# Side-chain swaps in a nanobody against a DUF7661 protein

The target is a DUF7661 domain-containing protein from Gammaproteobacteria.

Target sequence: MIRVNVFGRSMSVRRVGEEWQLFNESQTGMRSRVYEVVIPPELAEDQLLSYLDDIYHEQASAQHPEVRLESK

Starting nanobody, numbered sequentially along the chain: QLQLVESGGGLVQPGGSLRLSCEASGFTFSRYPMYWYRQAPGKQRELVAFILHSGISGYADSVKGRFTISRDNAKNTVYLQMNSLRPEDTAIYYCVTQHARGGPINFYWGKGTPVTVSS

Structure prediction before any mutation:
Amino acid sequence: MIRVNVFGRSMSVRRVGEEWQLFNESQTGMRSRVYEVVIPPELAEDQLLSYLDDIYHEQASAQHPEVRLESK
Amino acid sequence: QLQLVESGGGLVQPGGSLRLSCEASGFTFSRYPMYWYRQAPGKQRELVAFILHSGISGYADSVKGRFTISRDNAKNTVYLQMNSLRPEDTAIYYCVTQHARGGPINFYWGKGTPVTVSS
């Protein structure tokens, strides 16, 4: 499970078989699957931040200018 | 108005090559991922290749080593170079983009360009 911050939005990505799964992470610890974003199975793990940047780039703001990994 | 216009399809013999082009307008092309999908008669659409705004790209296993996606942001154009074509590559090829603007994903499809690989 890779935890990411997508322009202030807490999300996570996991690999299950040959599928990437994207989730919203709530502040209450609830997780919901995001189905509307297609992550190509051919995308490498080290390309995930760049991919999410491309999909969500219009949500960038001065407070949240980038997609980044979340620390533990 | 967002438009994606494919060109370069046609009839080609097995082992031949074609270069598809997709000219984009109505959005900031350089900031969005671009995809090529294809649909053979009676089959579902399948992803062929993608290219991110950064130039990162990827391919379906069935076309790896034979097809190359590229983009020219100055011309608002994405390309698909198709080499060593096989009869199973026969399909309508579609230029596609997607993104989320704080809401549902929007998929934008071109009208397609037909490719026929036959003896």

All structures and outcomes here are computed predictions, and no binding has been measured.

## The central contacts and the acidic helix face

The first variant, Pro33Ala in the binder's CDR1, is predicted to destabilize the complex. In the starting design, Pro33 rests against Asp54 on a helix of the target; with alanine there, the nanobody has no reliable docked position. Proline both supplies a compact nonpolar surface and restricts its own backbone, and the loss of either property could be responsible. The starting design remains the incumbent, the best design so far.

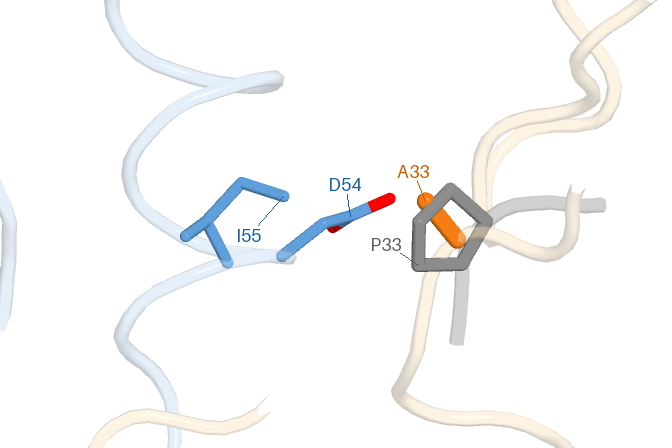
Pro33Ala beside target Asp54 and Ile55, with the old side chain in gray, the new one in orange and target residues in blue. Each close-up shows one of several predicted models, with close polar atoms joined by dashes; the text counts only contacts that most of the models share.

Gln98Asn, in CDR3, is expected to give a weaker binder. Gln98 hydrogen-bonds to the backbone of target Val38 and to target Tyr51 while lying against target Ile55, so it links a loop of the target to the helix. Asparagine keeps the amide but is a methylene shorter, and the variant cannot be placed with confidence. Insufficient reach is a reasonable inference, and the swap is dropped.

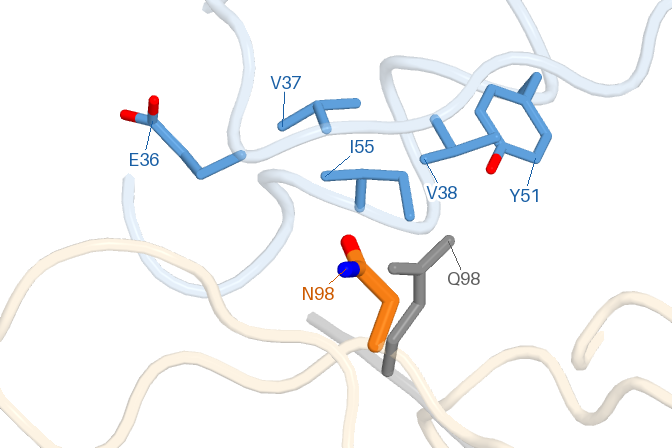
Gln98Asn with target Glu36, Val37, Val38, Tyr51 and Ile55.

In CDR2, His53Arg is predicted to be harmful. His53 sits against target Asp54 and hydrogen-bonds to it through both backbone and side chain. Arginine replaces those bonds with salt bridges to target Asp53 and Asp54, and lies along Asp54 and His57. A positive charge looks well matched to this acidic patch, but exposed salt bridges compete with water and may not repay the loss of the histidine's close fit. Histidine is retained.

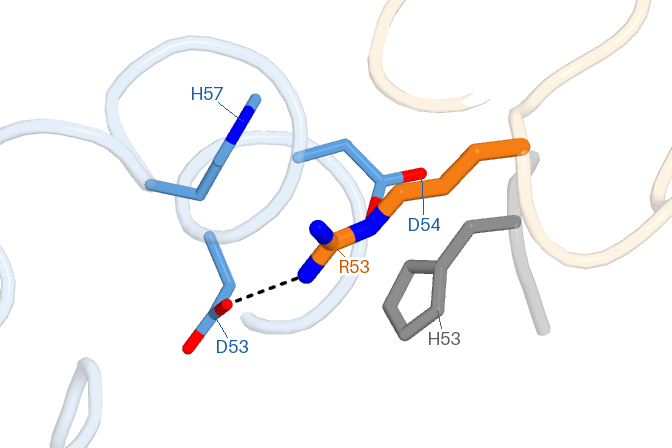
His53Arg with target Asp53, Asp54 and His57.

A second swap at this position, His53Tyr, is predicted to be severely damaging. No dependable arrangement of the two proteins takes the place of the histidine's bonds to target Asp54. Tyrosine is aromatic too, but its ring is larger and its polar group farther out, so a ring alone appears insufficient. The incumbent is unchanged.

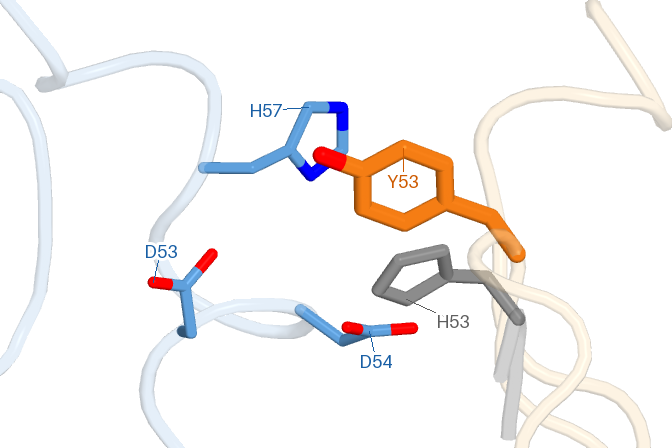
His53Tyr near target Asp53, Asp54 and His57.

Tyr32Ile, in CDR1, is predicted to be tolerated, with no clear gain or loss. Tyr32 leans on target His57 and hydrogen-bonds to target Glu58, whereas isoleucine only grazes target Asp54. Its neighbors pick up contacts: binder Arg31 forms a salt bridge with target Asp53, and binder Pro33 meets target Ile55. These may offset the loss, or the tyrosine may contribute little to begin with. The swap is not carried forward.

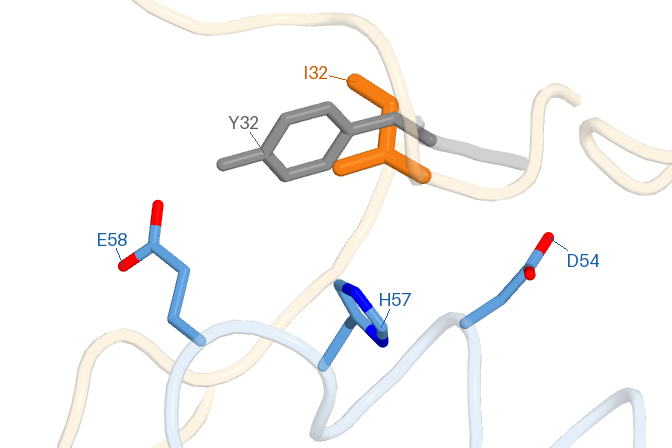
Tyr32Ile with target Asp54, His57 and Glu58.

Back in CDR2, His53Gln is expected to make a much weaker binder. Glutamine can sometimes mimic the hydrogen bonding of histidine, yet this variant yields no trustworthy model of the complex. Taken with arginine and tyrosine, it suggests that target Asp54 is best met by polar atoms held in a small, rigid ring. His53 stays.

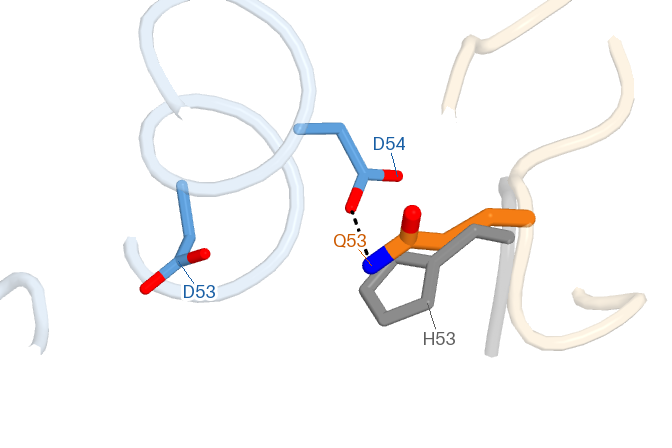
His53Gln beside target Asp53 and Asp54.

## CDR2 around target Gln47

Ile56Ser is predicted to be advantageous. The isoleucine in CDR2 simply rests against target Gln47, while serine hydrogen-bonds to it. The surroundings also engage: the backbone of binder Ser57 bonds to Gln47, binder Phe50 comes against the same residue, and Leu47 in the binder's framework reaches target Glu42. A small polar side chain probably suits the glutamine's amide and lets the loop settle closer. This variant becomes the incumbent.

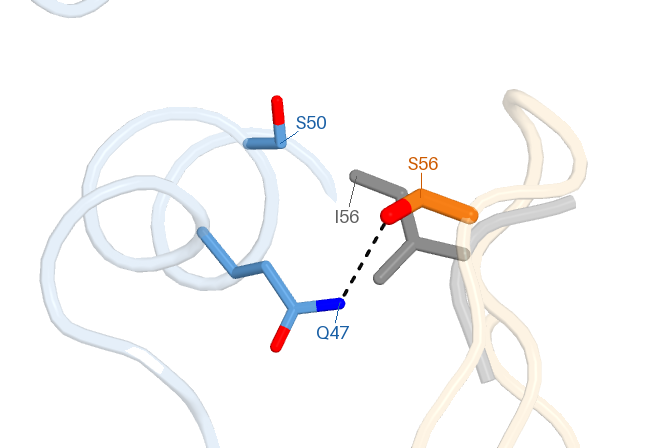
Ile56Ser with target Gln47 and Ser50.

On that background, Phe50Met is predicted to destabilize the complex greatly. The CDR2 phenylalanine spans Pro40, Glu42 and Leu43 in a target loop, along with Gln47 in the helix. With methionine, the docking becomes uncertain. Both side chains are hydrophobic, so the broad, rigid face of the ring is probably what matters, and Phe50 is kept.

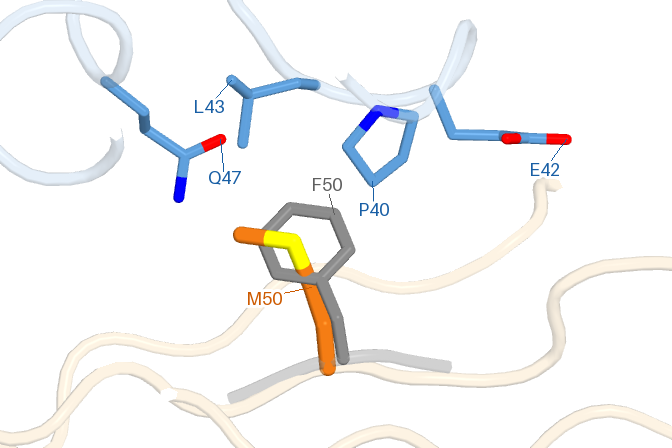
Phe50Met with target Pro40, Glu42, Leu43 and Gln47.

## CDR3 and the surface around target Tyr51 and Ile55

The CDR3 swap Asn106Ser is predicted to be harmless but of no clear benefit. Neither asparagine nor serine makes lasting contact with the target, which is consistent with the indifference to an exchange of small polar groups. The incumbent keeps Asn106.

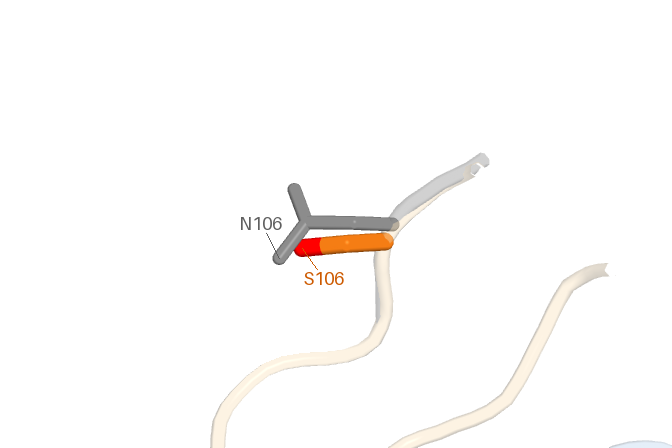
Asn106Ser, with no target residue near enough to be drawn.

Tyr35Trp, in CDR1, is predicted to be damaging. Tyr35 both touches target Tyr51 and hydrogen-bonds to it; tryptophan preserves the packing without the bond. Binder Leu47 also parts from target Glu42, although binder Ala100 gains contacts with target Ile55 and Tyr56, and binder Arg101 with target Glu58. The missing hydroxyl or the added bulk seems to outweigh those gains, and the variant is set aside.

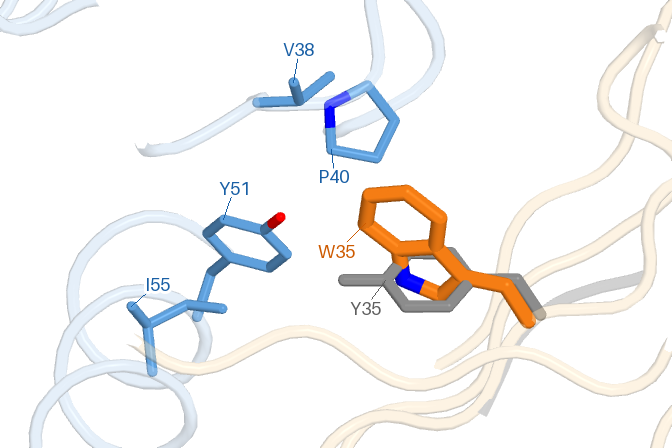
Tyr35Trp with target Val38, Pro40, Tyr51 and Ile55.

With His99Ala in CDR3, the nanobody is expected to be a stronger binder. Neither side chain does much directly: histidine brushes target Glu58, and alanine brushes target Ile55. Farther along the loop, however, binder Ala100 forms a backbone-to-backbone hydrogen bond with Ile55 and settles on target Tyr56, and binder Arg101 lies against Glu58, all contacts also seen in the starting design. Binder Ile105 loses its contact with Tyr56.

Removing a bulky, little-used side chain may let the neighboring backbone seat better. Tyr35Trp gains the same contacts, so they do not ensure an improvement by themselves. His99Ala joins Ile56Ser in the incumbent.

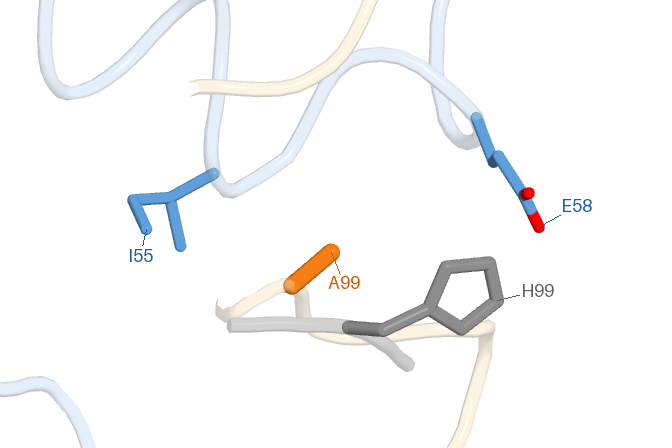
His99Ala beside target Ile55 and Glu58.

At the adjacent position, Gln98Met is predicted to stabilize the complex. Methionine keeps the glutamine's packing against target Val38 and Ile55 and gives up its hydrogen bonds to the Val38 backbone and to target Tyr51. Burying an amide means stripping water from it, a cost that hydrogen bonds do not always recover. Together with the asparagine result, this suggests a site that needs a long side chain and prefers a nonpolar one. The swap is carried forward.

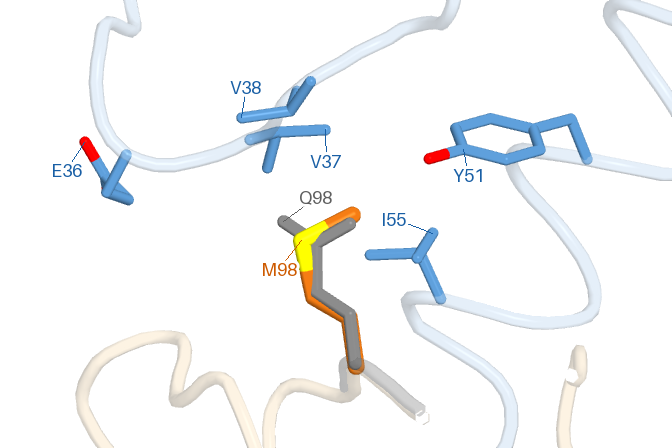
Gln98Met with target Glu36, Val37, Val38, Tyr51 and Ile55.

## CDR1 and CDR2 along the helix

Repeated on the updated incumbent, His53Tyr is again predicted to be very harmful. His53 still holds target Asp54 through packing and hydrogen bonds, and the tyrosine variant again lacks a credible binding mode. The swaps adopted elsewhere do not appear to relax the need for histidine, which is retained.

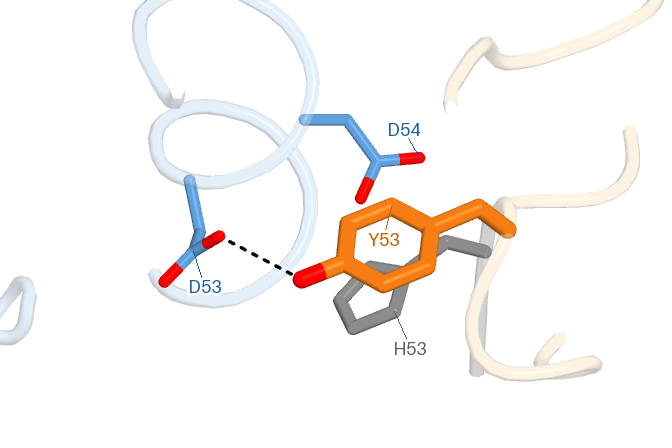
His53Tyr beside target Asp53 and Asp54.

A far weaker binder is expected from Tyr35Val. Where tyrosine touches and hydrogen-bonds to target Tyr51, valine makes no persistent contact with the target. Other losses spread across the binder's loops: Arg31 gives up a salt bridge to target Asp54, Phe50 leaves target Pro40, and Met98 leaves target Val38, while His53 adds a contact with target Asp53. Valine is probably too short to bridge the gap, and like tryptophan it lacks the hydroxyl. Tyr35 stays.

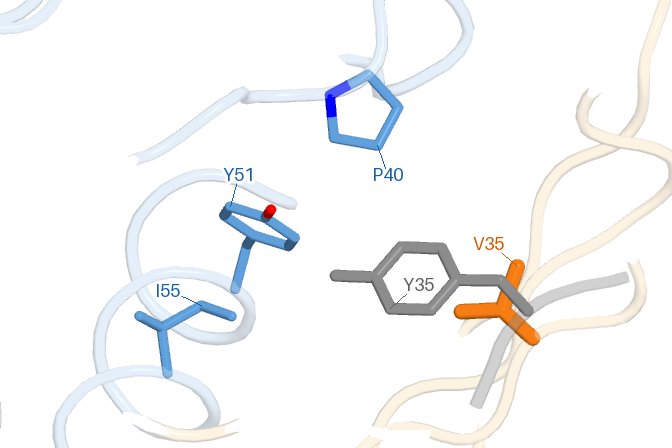
Tyr35Val with target Pro40, Tyr51 and Ile55.

Pro33Ala, now made on this incumbent, is predicted to be strongly destabilizing. This time alanine is modelled against target Asp54, just as proline is, so the contacts do not explain the result. Proline may help by holding CDR1 in shape, an inference that fits both backgrounds. The swap is again discarded.

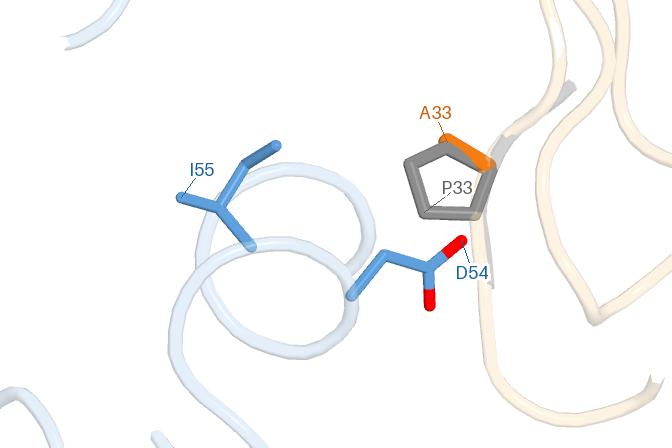
Pro33Ala near target Asp54 and Ile55.

In CDR2, Ser56Arg is predicted to be highly damaging. Arginine reaches a salt bridge with target Asp46 and lies against target Gln47, but forfeits the serine's hydrogen bond. Gln47 also loses its contacts with binder Phe50 and the backbone of binder Ser57, and the salt bridge from binder Arg31 to target Asp54 disappears. As with isoleucine, a larger side chain may hold the loop away from the helix, and the new charge pair seems unable to compensate. Serine is kept.

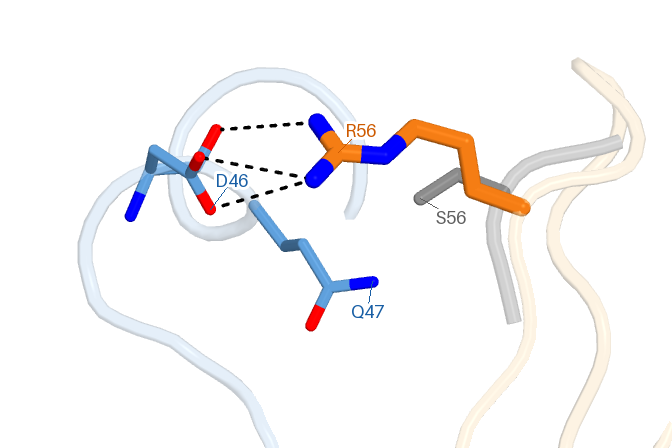
Ser56Arg with target Asp46 and Gln47.

Leu52Val, also in CDR2, is expected to weaken binding sharply. Leu52 fits against Ser50 and Tyr51 of the target helix, and the valine variant has no well-defined position on the target. Valine is shorter and branches next to the backbone, so it may fail to fill the same space despite its similar chemistry. The incumbent stands.

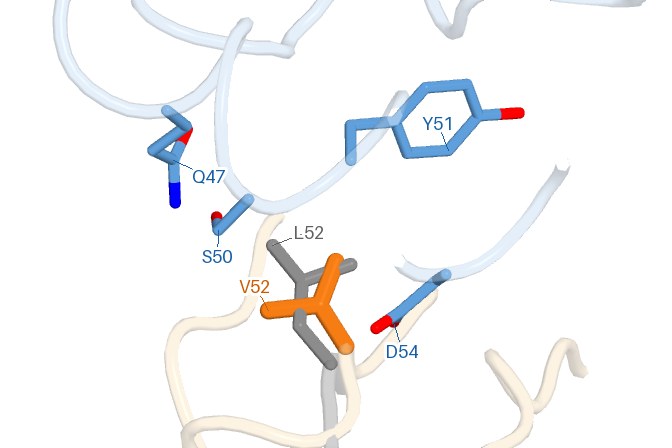
Leu52Val with target Gln47, Ser50, Tyr51 and Asp54.

Leu52Asn is likewise predicted to do great harm. Asparagine roughly resembles leucine in shape but puts a polar amide where leucine meets target Ser50 and Tyr51, and no convincing complex emerges. The two variants together suggest that this position needs both reach and a nonpolar surface. Leucine remains.

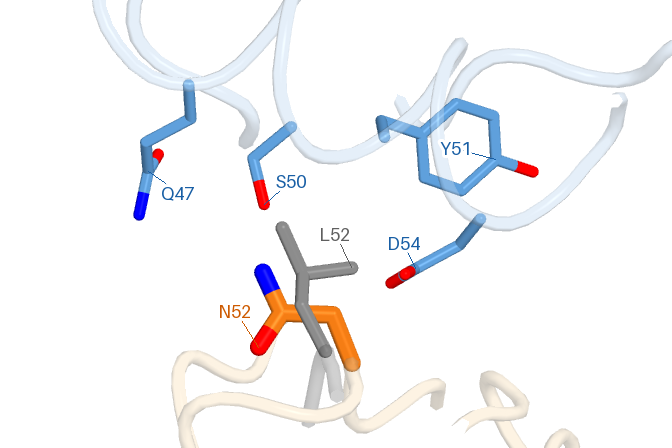
Leu52Asn with target Gln47, Ser50, Tyr51 and Asp54.

## The interface as a whole

The best design of the series is Ile56Ser/Gln98Met/His99Ala. It is expected to be a much stronger binder than the starting nanobody, although its interface is predicted with only moderate confidence.

Final sequence: QLQLVESGGGLVQPGGSLRLSCEASGFTFSRYPMYWYRQAPGKQRELVAFILHSGSSGYADSVKGRFTISRDNAKNTVYLQMNSLRPEDTAIYYCVTMAARGGPINFYWGKGTPVTVSS

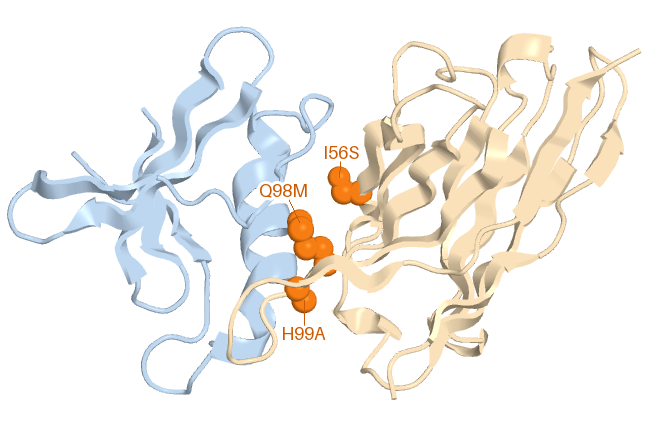
The whole final complex, with the target in pale blue, the binder in pale orange and the side chains changed by Ile56Ser/Gln98Met/His99Ala as orange spheres.

The predictions favor a binder that fits closely along the target's helical surface from Gln47 to Glu58 and covers the neighboring loop. In the binder, His53 supplies a compact hydrogen-bonding ring and Pro33 a rigid surface, both at target Asp54. Tyr35 offers a ring and a hydroxyl to target Tyr51, Leu52 provides nonpolar bulk at target Ser50 and Tyr51, and Phe50 spreads an aromatic face over target Pro40, Glu42, Leu43 and Gln47. Every swap tried at these binder positions is predicted to be harmful.

Around that core, the predictions favor a small polar residue at binder position 56 to bond with target Gln47, a long nonpolar one at 98 against target Val38 and Ile55, and a small one at 99, which may help the CDR3 backbone meet the helix. Binder positions 32 and 106 each tolerate the one alternative tried.

The predictions argue against shortening the side chains at binder positions 35, 52 and 98, exchanging the core rings for loosely similar groups, and adding bulk at 56. They also argue against choosing arginine at 53 or 56 merely because the target is acidic nearby: the modelled salt bridges form, but they displace close hydrogen bonds, and the expected result is a weaker binder.